An arginine on a strand of this Saposin B-type domain-containing protein stands out in the binding site, where three acidic side chains of the starting binder gather around it. That binder is a 65-residue miniprotein with three helices.

The target sequence: MFKSRSEELLDSIQTNIECPPATQDISLNLYNRKICVEKANYGPANPELDNNNFWQKKAELFKTSVEEAQTMRCKNCAAFVIKEKMRRCIEKGIASTSINEEDIAKDIIDEANLGYCELFDFKCAGDRTCDAWITGGPLGDS

The starting binder: SIAGLRKIFRKFVKKNLKTIKKDAKSLKKNFKAILLEHADYDEEDVAALDDDLDDIAEDLAKEFN

Co-folded model of the target and the binder:
Amino acid sequence: MFKSRSEELLDSIQTNIECPPATQDISLNLYNRKICVEKANYGPANPELDNNNFWQKKAELFKTSVEEAQTMRCKNCAAFVIKEKMRRCIEKGIASTSINEEDIAKDIIDEANLGYCELFDFKCAGDRTCDAWITGGPLGDS
Amino acid sequence: SIAGLRKIFRKFVKKNLKTIKKDAKSLKKNFKAILLEHADYDEEDVAALDDDLDDIAEDLAKEFN
Repeated sequence: MFKSRSEELLDSIQTNIECPPATQDISLNLYNRKICVEKANYGPANPELDNNNFWQKKAELFKTSVEEAQTMRCKNCAAFVIKEKMRRCIEKGIASTSINEEDIAKDIIDEANLGYCELFDFKCAGDRTCDAWITGGPLGDS
Repeated sequence: SIAGLRKIFRKFVKKNLKTIKKDAKSLKKNFKAILLEHADYDEEDVAALDDDLDDIAEDLAKEFN
């Protein structure tokens, strides 16, 4: 079966999809993360713990209840990207820079609820939050 | 969760001991680096896993020796 010109162009577009630099560069990812921590109180550390002081401060910032503030997580933030293309970028970055094990990278992404924050440009944990949280996410393009 | 990370580390060790023949101490170090550098875990999270990872590495190293 011959590939048409349009099929060749489509293949080229798919293979040329650029991954955000922070998915491939550990130092850039950690630097951008630090900015989110410092400027937007990205957290909490250990989100499985109670973290009462953190959530009370977020509730005050958003002028809402603690219960409502606790629902505002990266995984439902409008800046959070977890679609297939972005997942592959994150997988490649983990596999190519630390360990060449794609299955392990996929498992780690799922376990950490890892996605890409387009506002601060770093890989963030879905169960964390920040001061710049935006309702209506995660963004899907499917 | 700690239980989910234990399962992933067990899979990680099995793949690497068979294929790459790295020792279990080196594999623990590499796995912790992945969590800290790529997966947004903090030092405190990773420290809480230390005993669990040691147990898994020891058990699996015996299986492949």

The arginine is target R128, and its partners are binder D40, D42 and D45. Elsewhere, the binder's first helix lies along target I104, D107, I108 and E111, while its second meets target I26, I94 and I99. All structures and binding effects described here are inferred by computation, not observed in experiments. Each step makes one swap in the parent sequence, meaning the best design so far.

What does D45Y do in the binder's third helix?

Prediction: It ranks better and joins the parent sequence. The aspartate's salt bridge to target R128 gives way to a tyrosine that rests against target N46 and E48 and hydrogen bonds to E48. Reaching this loop apparently outweighs the cost, which also includes both salt bridges of binder D42.

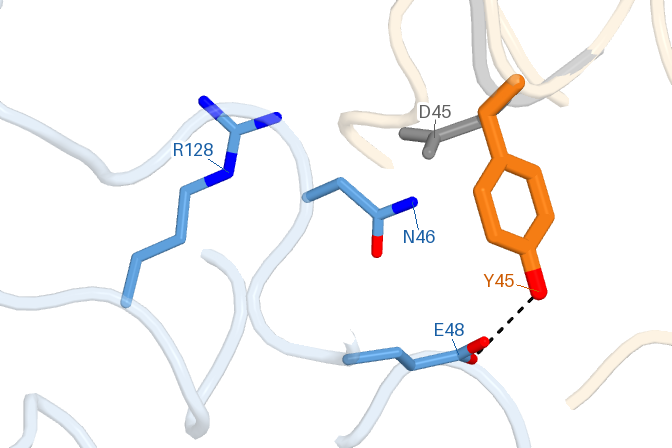
D45Y, with the old side chain in gray, the new one in orange, and target N46, E48 and R128 in blue. Dashes in these pictures mark polar contacts in a single prediction; a bond that most other predictions lack is treated as absent in the text.

How does D40E fare in the loop before that helix?

Prediction: The variant ranks worse, so D40 stays. Glutamate keeps the salt bridges to target R33 and R128 and the hydrogen bond to target Y42, while some packing shifts from R128 to C124. With the charge unchanged, the extra methylene probably makes for a less comfortable fit.

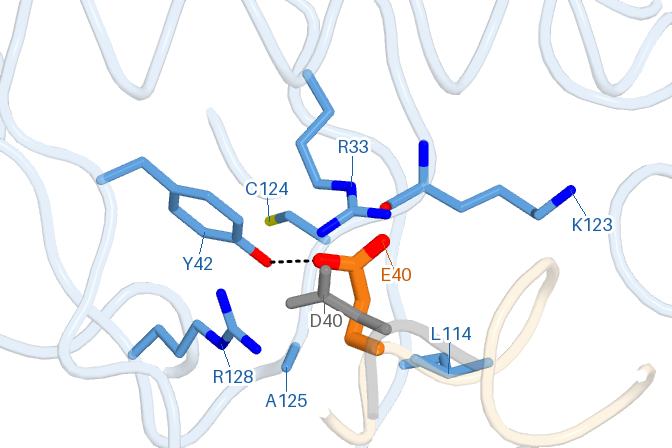
D40E among target R33, Y42, C124, A125 and R128.

What happens with D42K, in the same binder loop?

Prediction: This swap is predicted to impair binding severely and is dropped. Both side chains touch target A45, so direct contacts say little. A plausible cause is the positive charge that lysine brings near target R33 and R128.

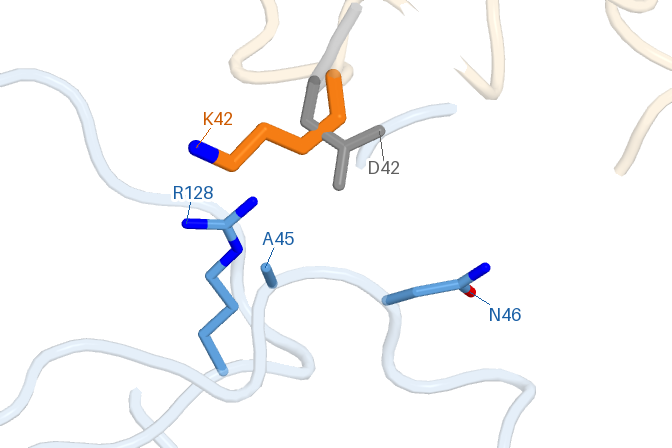
D42K beside target A45, N46 and R128.

What about L17A, in the loop after the first helix?

Prediction: The result is a better predicted binder, and A17 is carried forward. Neither leucine nor alanine makes lasting contact with the target, and binder N16 and I20 stop touching target I99. The contacts do not explain the gain.

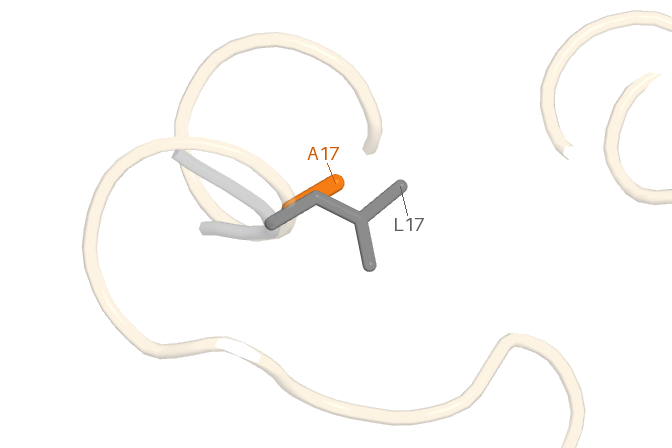
L17A, with no target residue near enough to be drawn.

How does the first helix take F12Y?

Prediction: It is predicted to boost binding greatly, and Y12 enters the parent sequence. Phenylalanine leans on target I104, whereas tyrosine lies against target I99. Binder I34 and H38 also pick up I99, and H38 reaches target I108. The new hydroxyl shows no hydrogen bond to the target, so the benefit may come from rearranged packing around these isoleucines.

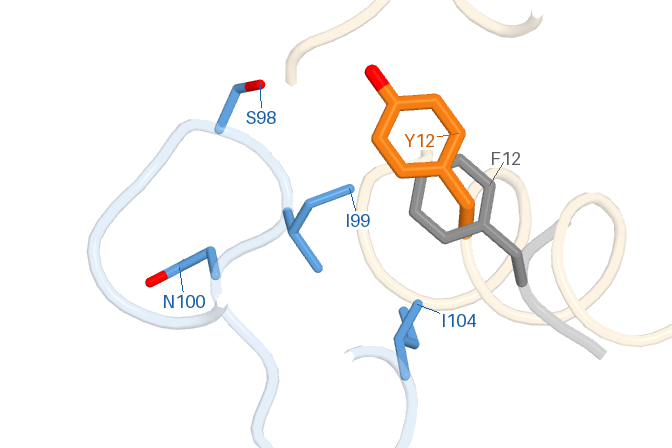
F12Y near target S98, I99, N100 and I104.

What follows from lengthening a loop acid with D42E?

Prediction: The design ranks far worse, and D42 remains. In the current parent sequence, D42 again forms salt bridges with target R33 and R128 and touches target A45. Glutamate does all of this too, but binder D40 loses its backbone hydrogen bond to R33, and binder H38 leaves target I99 and I108. The longer acid may keep its partners only by nudging the binder out of place.

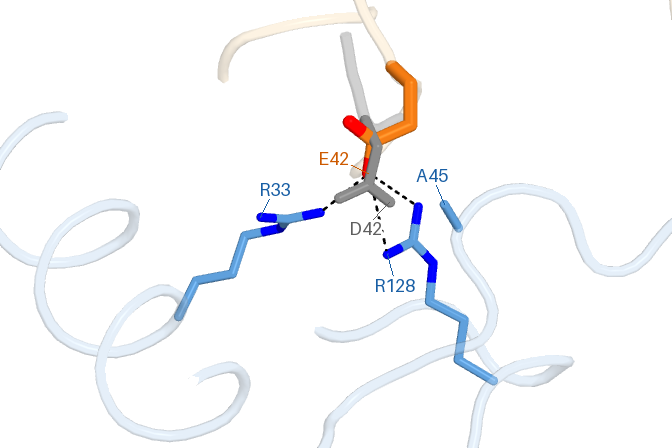
D42E with target R33, A45 and R128.

How does H38F play out in the second helix?

Prediction: It is predicted to destabilize the complex substantially, so histidine is kept. H38 nestles among target I26, I94, I99 and I108 and hydrogen bonds to target T97. Phenylalanine still touches I26, I94 and T97 and adds G93, but loses I99, I108 and the hydrogen bond. Even in these greasy surroundings, a ring with a polar atom seems to matter.

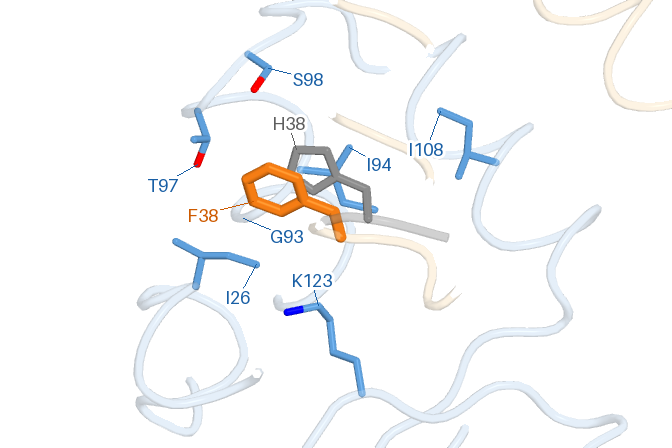
H38F surrounded by target I26, G93, I94, T97 and I108.

What does E37D do one position earlier?

Prediction: It gives a poorer predicted binder and is set aside. Both acids touch target I26, and aspartate adds a backbone hydrogen bond to target N29. However, binder Y12, I34 and H38 all lose contact with target I99, which may cost more than the new bond returns.

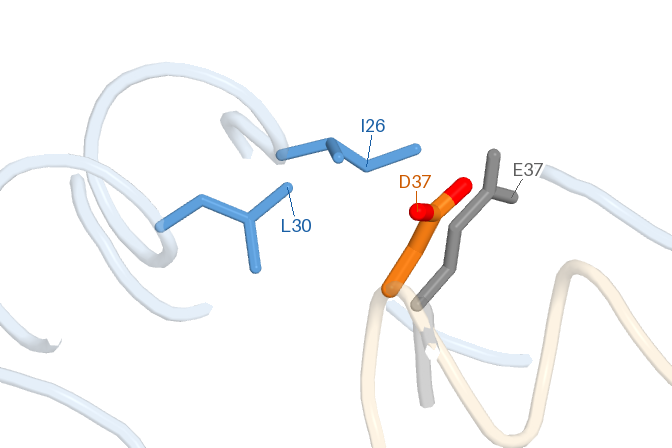
E37D next to target I26 and L30.

What comes of L5I, near the start of the first helix?

Prediction: The ranking is about the same, and the parent sequence keeps L5. Leucine only grazes target E111, while isoleucine sits more firmly against it. That added contact between a hydrocarbon and an acidic side chain appears to be worth little.

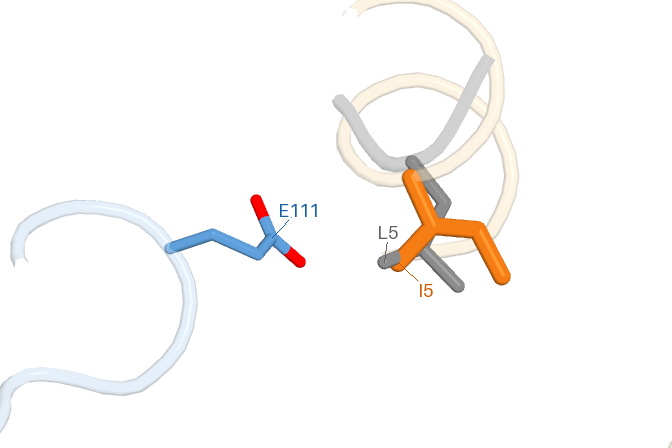
L5I beside target E111.

What happens when Y45D restores the starting residue in the third helix?

Prediction: The reversal is predicted to diminish binding sharply, so Y45 stays. Tyrosine now covers target N46, P47 and E48 and hydrogen bonds to E48, whereas aspartate scarcely reaches N46. This agrees with the first step and suggests that the target loop suits a broad ring, a common partner for proline.

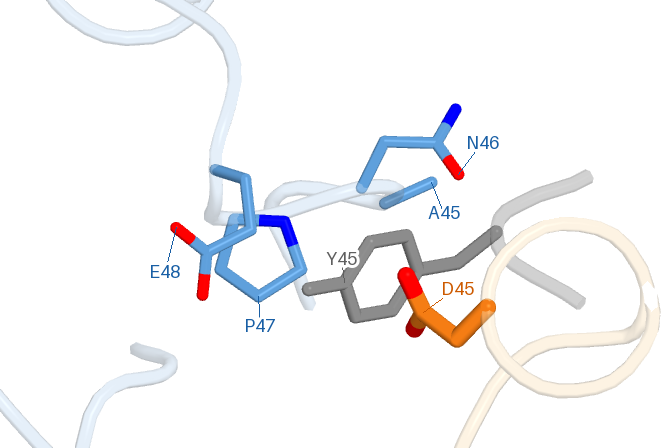
Y45D along target A45, N46, P47 and E48.

How does K15H fare at the end of the first helix?

Prediction: It ranks far worse and is not kept. Lysine stretches across target E101 and I104, but histidine touches only E101. Shorter and mostly neutral, histidine is probably a weaker match for a patch that combines a hydrophobic side chain with nearby acids.

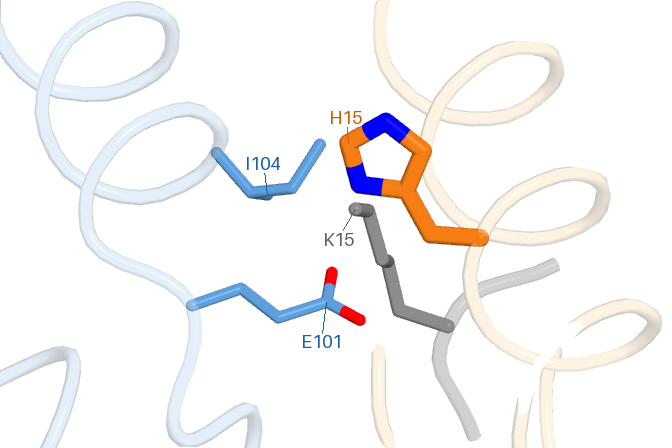
K15H with target E101 and I104.

What does a longer acid do in the third helix, with Y45E?

Prediction: This is a much poorer predicted binder, and tyrosine holds its place. Glutamate touches target N46 and forms a salt bridge with target R128, but gives up tyrosine's contacts with P47 and E48. Both acids tried here can reach R128 in some model, yet both trail tyrosine, so covering the loop seems more valuable than another ion pair.

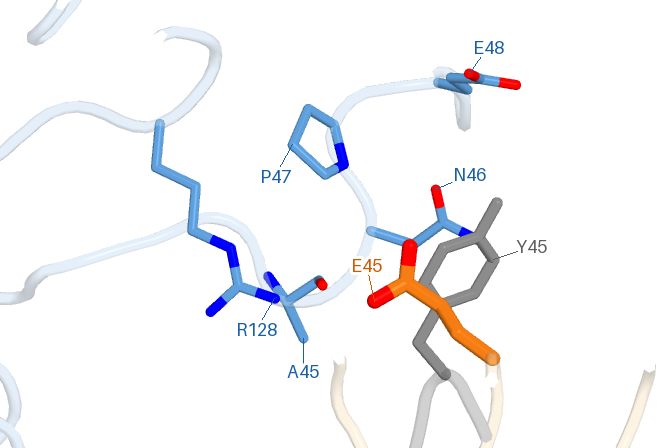
Y45E near target N46, P47, E48 and R128.

What is the effect of moving a methyl branch in the second helix, with I34L?

Prediction: The swap is predicted to impair binding heavily and is discarded. Isoleucine touches only target I99, while leucine also reaches target I94 and I108. Meanwhile binder H38 loses I99 and I108. Leucine may be competing for the histidine's space, although the same losses accompany several unrelated swaps.

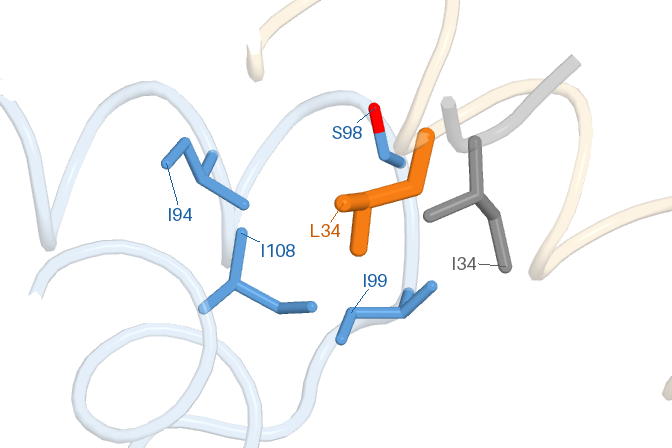
I34L among target I94, S98, I99 and I108.

How does the binder's acidic loop respond to D42W?

Prediction: It ranks far worse, leaving the parent sequence unchanged. Tryptophan spreads over target N46, P47, A125 and R128, but cannot form aspartate's salt bridges to R33 and R128. With lysine, glutamate and tryptophan all well behind, the position appears to need both a negative charge and a short side chain.

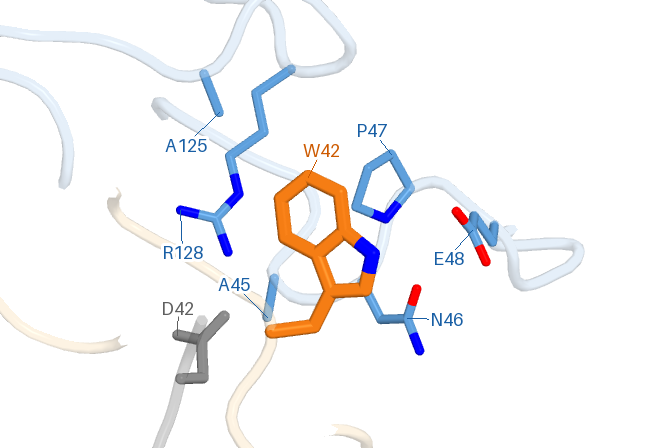
D42W, with the old binder laid onto the new pose, near target N46, P47, A125 and R128.

What about L5H in the first helix?

Prediction: The variant ranks far worse and is dropped. Leucine just brushes target E111, and with histidine the binder cannot be placed reliably on the target, so there are no new contacts to interpret. Since isoleucine is tolerated, a hydrophobic residue here might support the binder's own fold, but that is a guess.

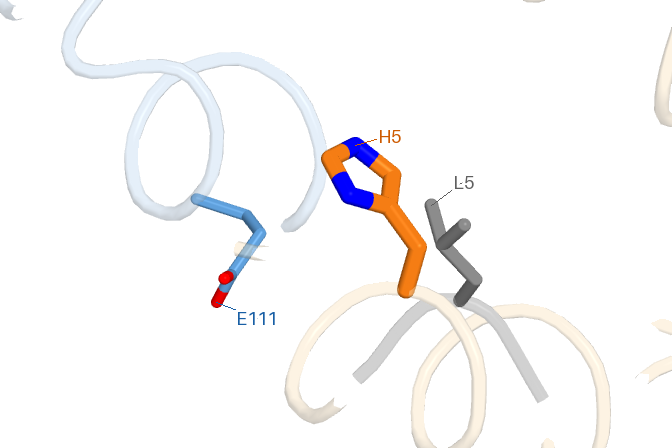
L5H with target E111.

What happens when D40G removes a side chain from the acidic loop?

Prediction: It is predicted to destabilize the complex greatly, so D40 is retained. Aspartate pairs with target R33 and R128, hydrogen bonds to target Y42 and rests on target A125. Glycine makes only glancing contact with these residues, and the backbone hydrogen bonds go too. Losing this network is the likely cause, perhaps compounded by a floppier loop.

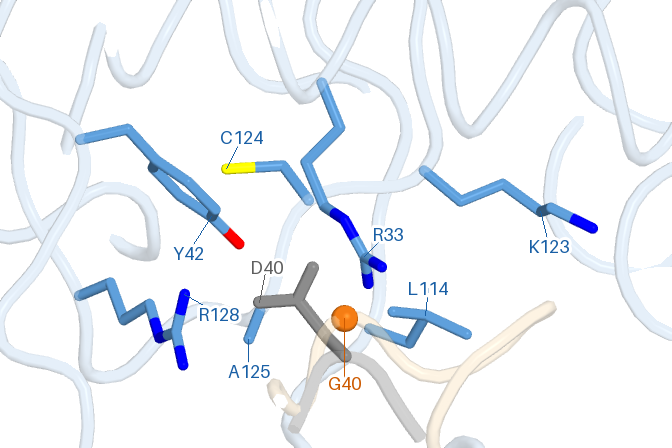
D40G facing target R33, Y42, L114, A125 and R128.

How does I8Y do in the middle of the first helix?

Prediction: A far poorer predicted binder results, and I8 stays. Isoleucine fits against D107, I108 and E111 on a target helix. Tyrosine keeps the first two but trades E111 for I104. Its ring may be too bulky for a place where two helices lie close together.

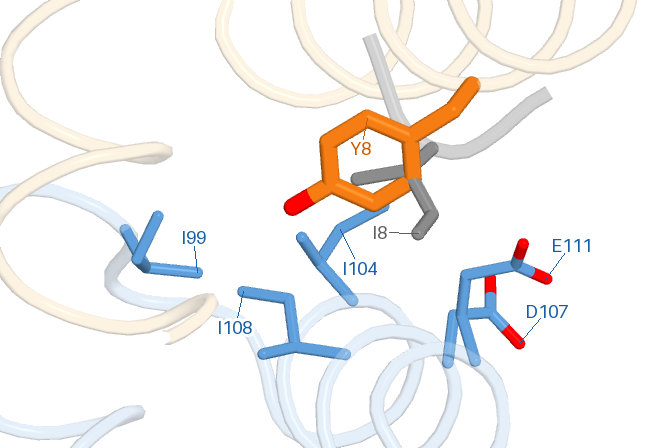
I8Y against target I104, D107, I108 and E111.

What does D40E do now that the parent sequence carries A17 and Y12?

Prediction: This time it ranks far worse, and it is again rejected. Glutamate preserves both salt bridges and the hydrogen bond to target Y42, but lacks the backbone hydrogen bond to target R33. Binder I34 and H38 also come away from target I99. Taken with the glycine result, this suggests that the site is sized for aspartate.

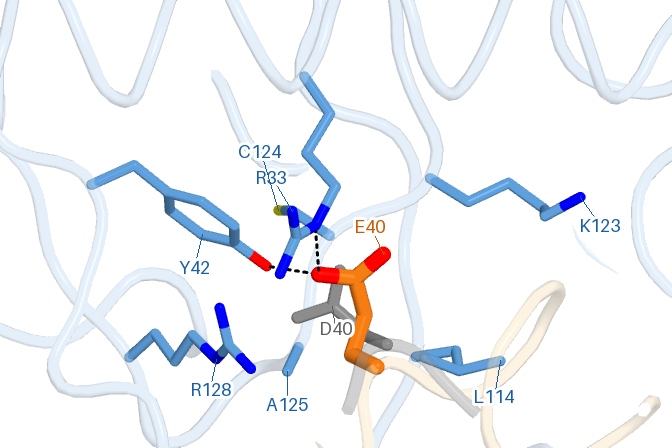
D40E beside target R33, Y42, C124, A125 and R128.

What does E44M change near the start of the third helix?

Prediction: Predicted binding is essentially unchanged, and E44 is kept. Glutamate lies against target N46, while methionine touches target A45 instead. The charge at this position seems to contribute little.

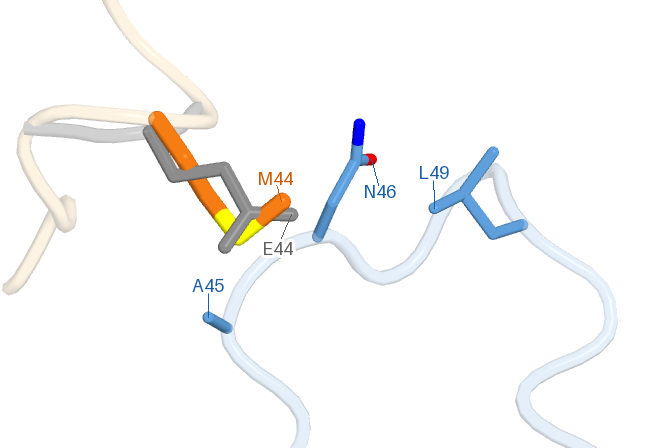
E44M near target A45, N46 and L49.

The best design overall is F12Y+L17A+D45Y, which ranks far better than the start and has a confidently predicted interface.

Its sequence: SIAGLRKIFRKYVKKNAKTIKKDAKSLKKNFKAILLEHADYDEEYVAALDDDLDDIAEDLAKEFN

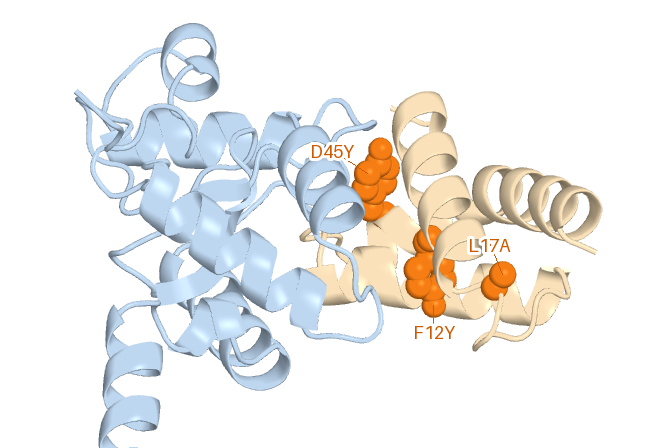
The whole final complex, with the target in pale blue, the binder in pale orange and the side chains of F12Y+L17A+D45Y as orange spheres.

Against this target, the predictions favor short acids at binder positions 40 and 42, facing target R33 and R128, and a tyrosine at binder position 45 to cover target N46, P47 and E48. Around target I99 they favor binder Y12, I34 and H38, with the histidine also hydrogen bonding to target T97. Along the target helix they prefer a compact hydrophobic residue at binder position 8 and a long, positive lysine at 15. Binder K11 pairs with target D103 and D107, though no swap tests it. Alanine is preferred to leucine at binder position 17 for unclear reasons, while position 5 accepts leucine or isoleucine and position 44 glutamate or methionine.

In the binder, the predictions argue against lengthening or removing either loop acid, placing an acid at 45, shortening E37, putting tyrosine at 8 or phenylalanine at 38, and using histidine at 5 or 15. They also advise care with seemingly mild swaps such as I34L, since a side chain can touch more of the target while the design as a whole ranks far worse.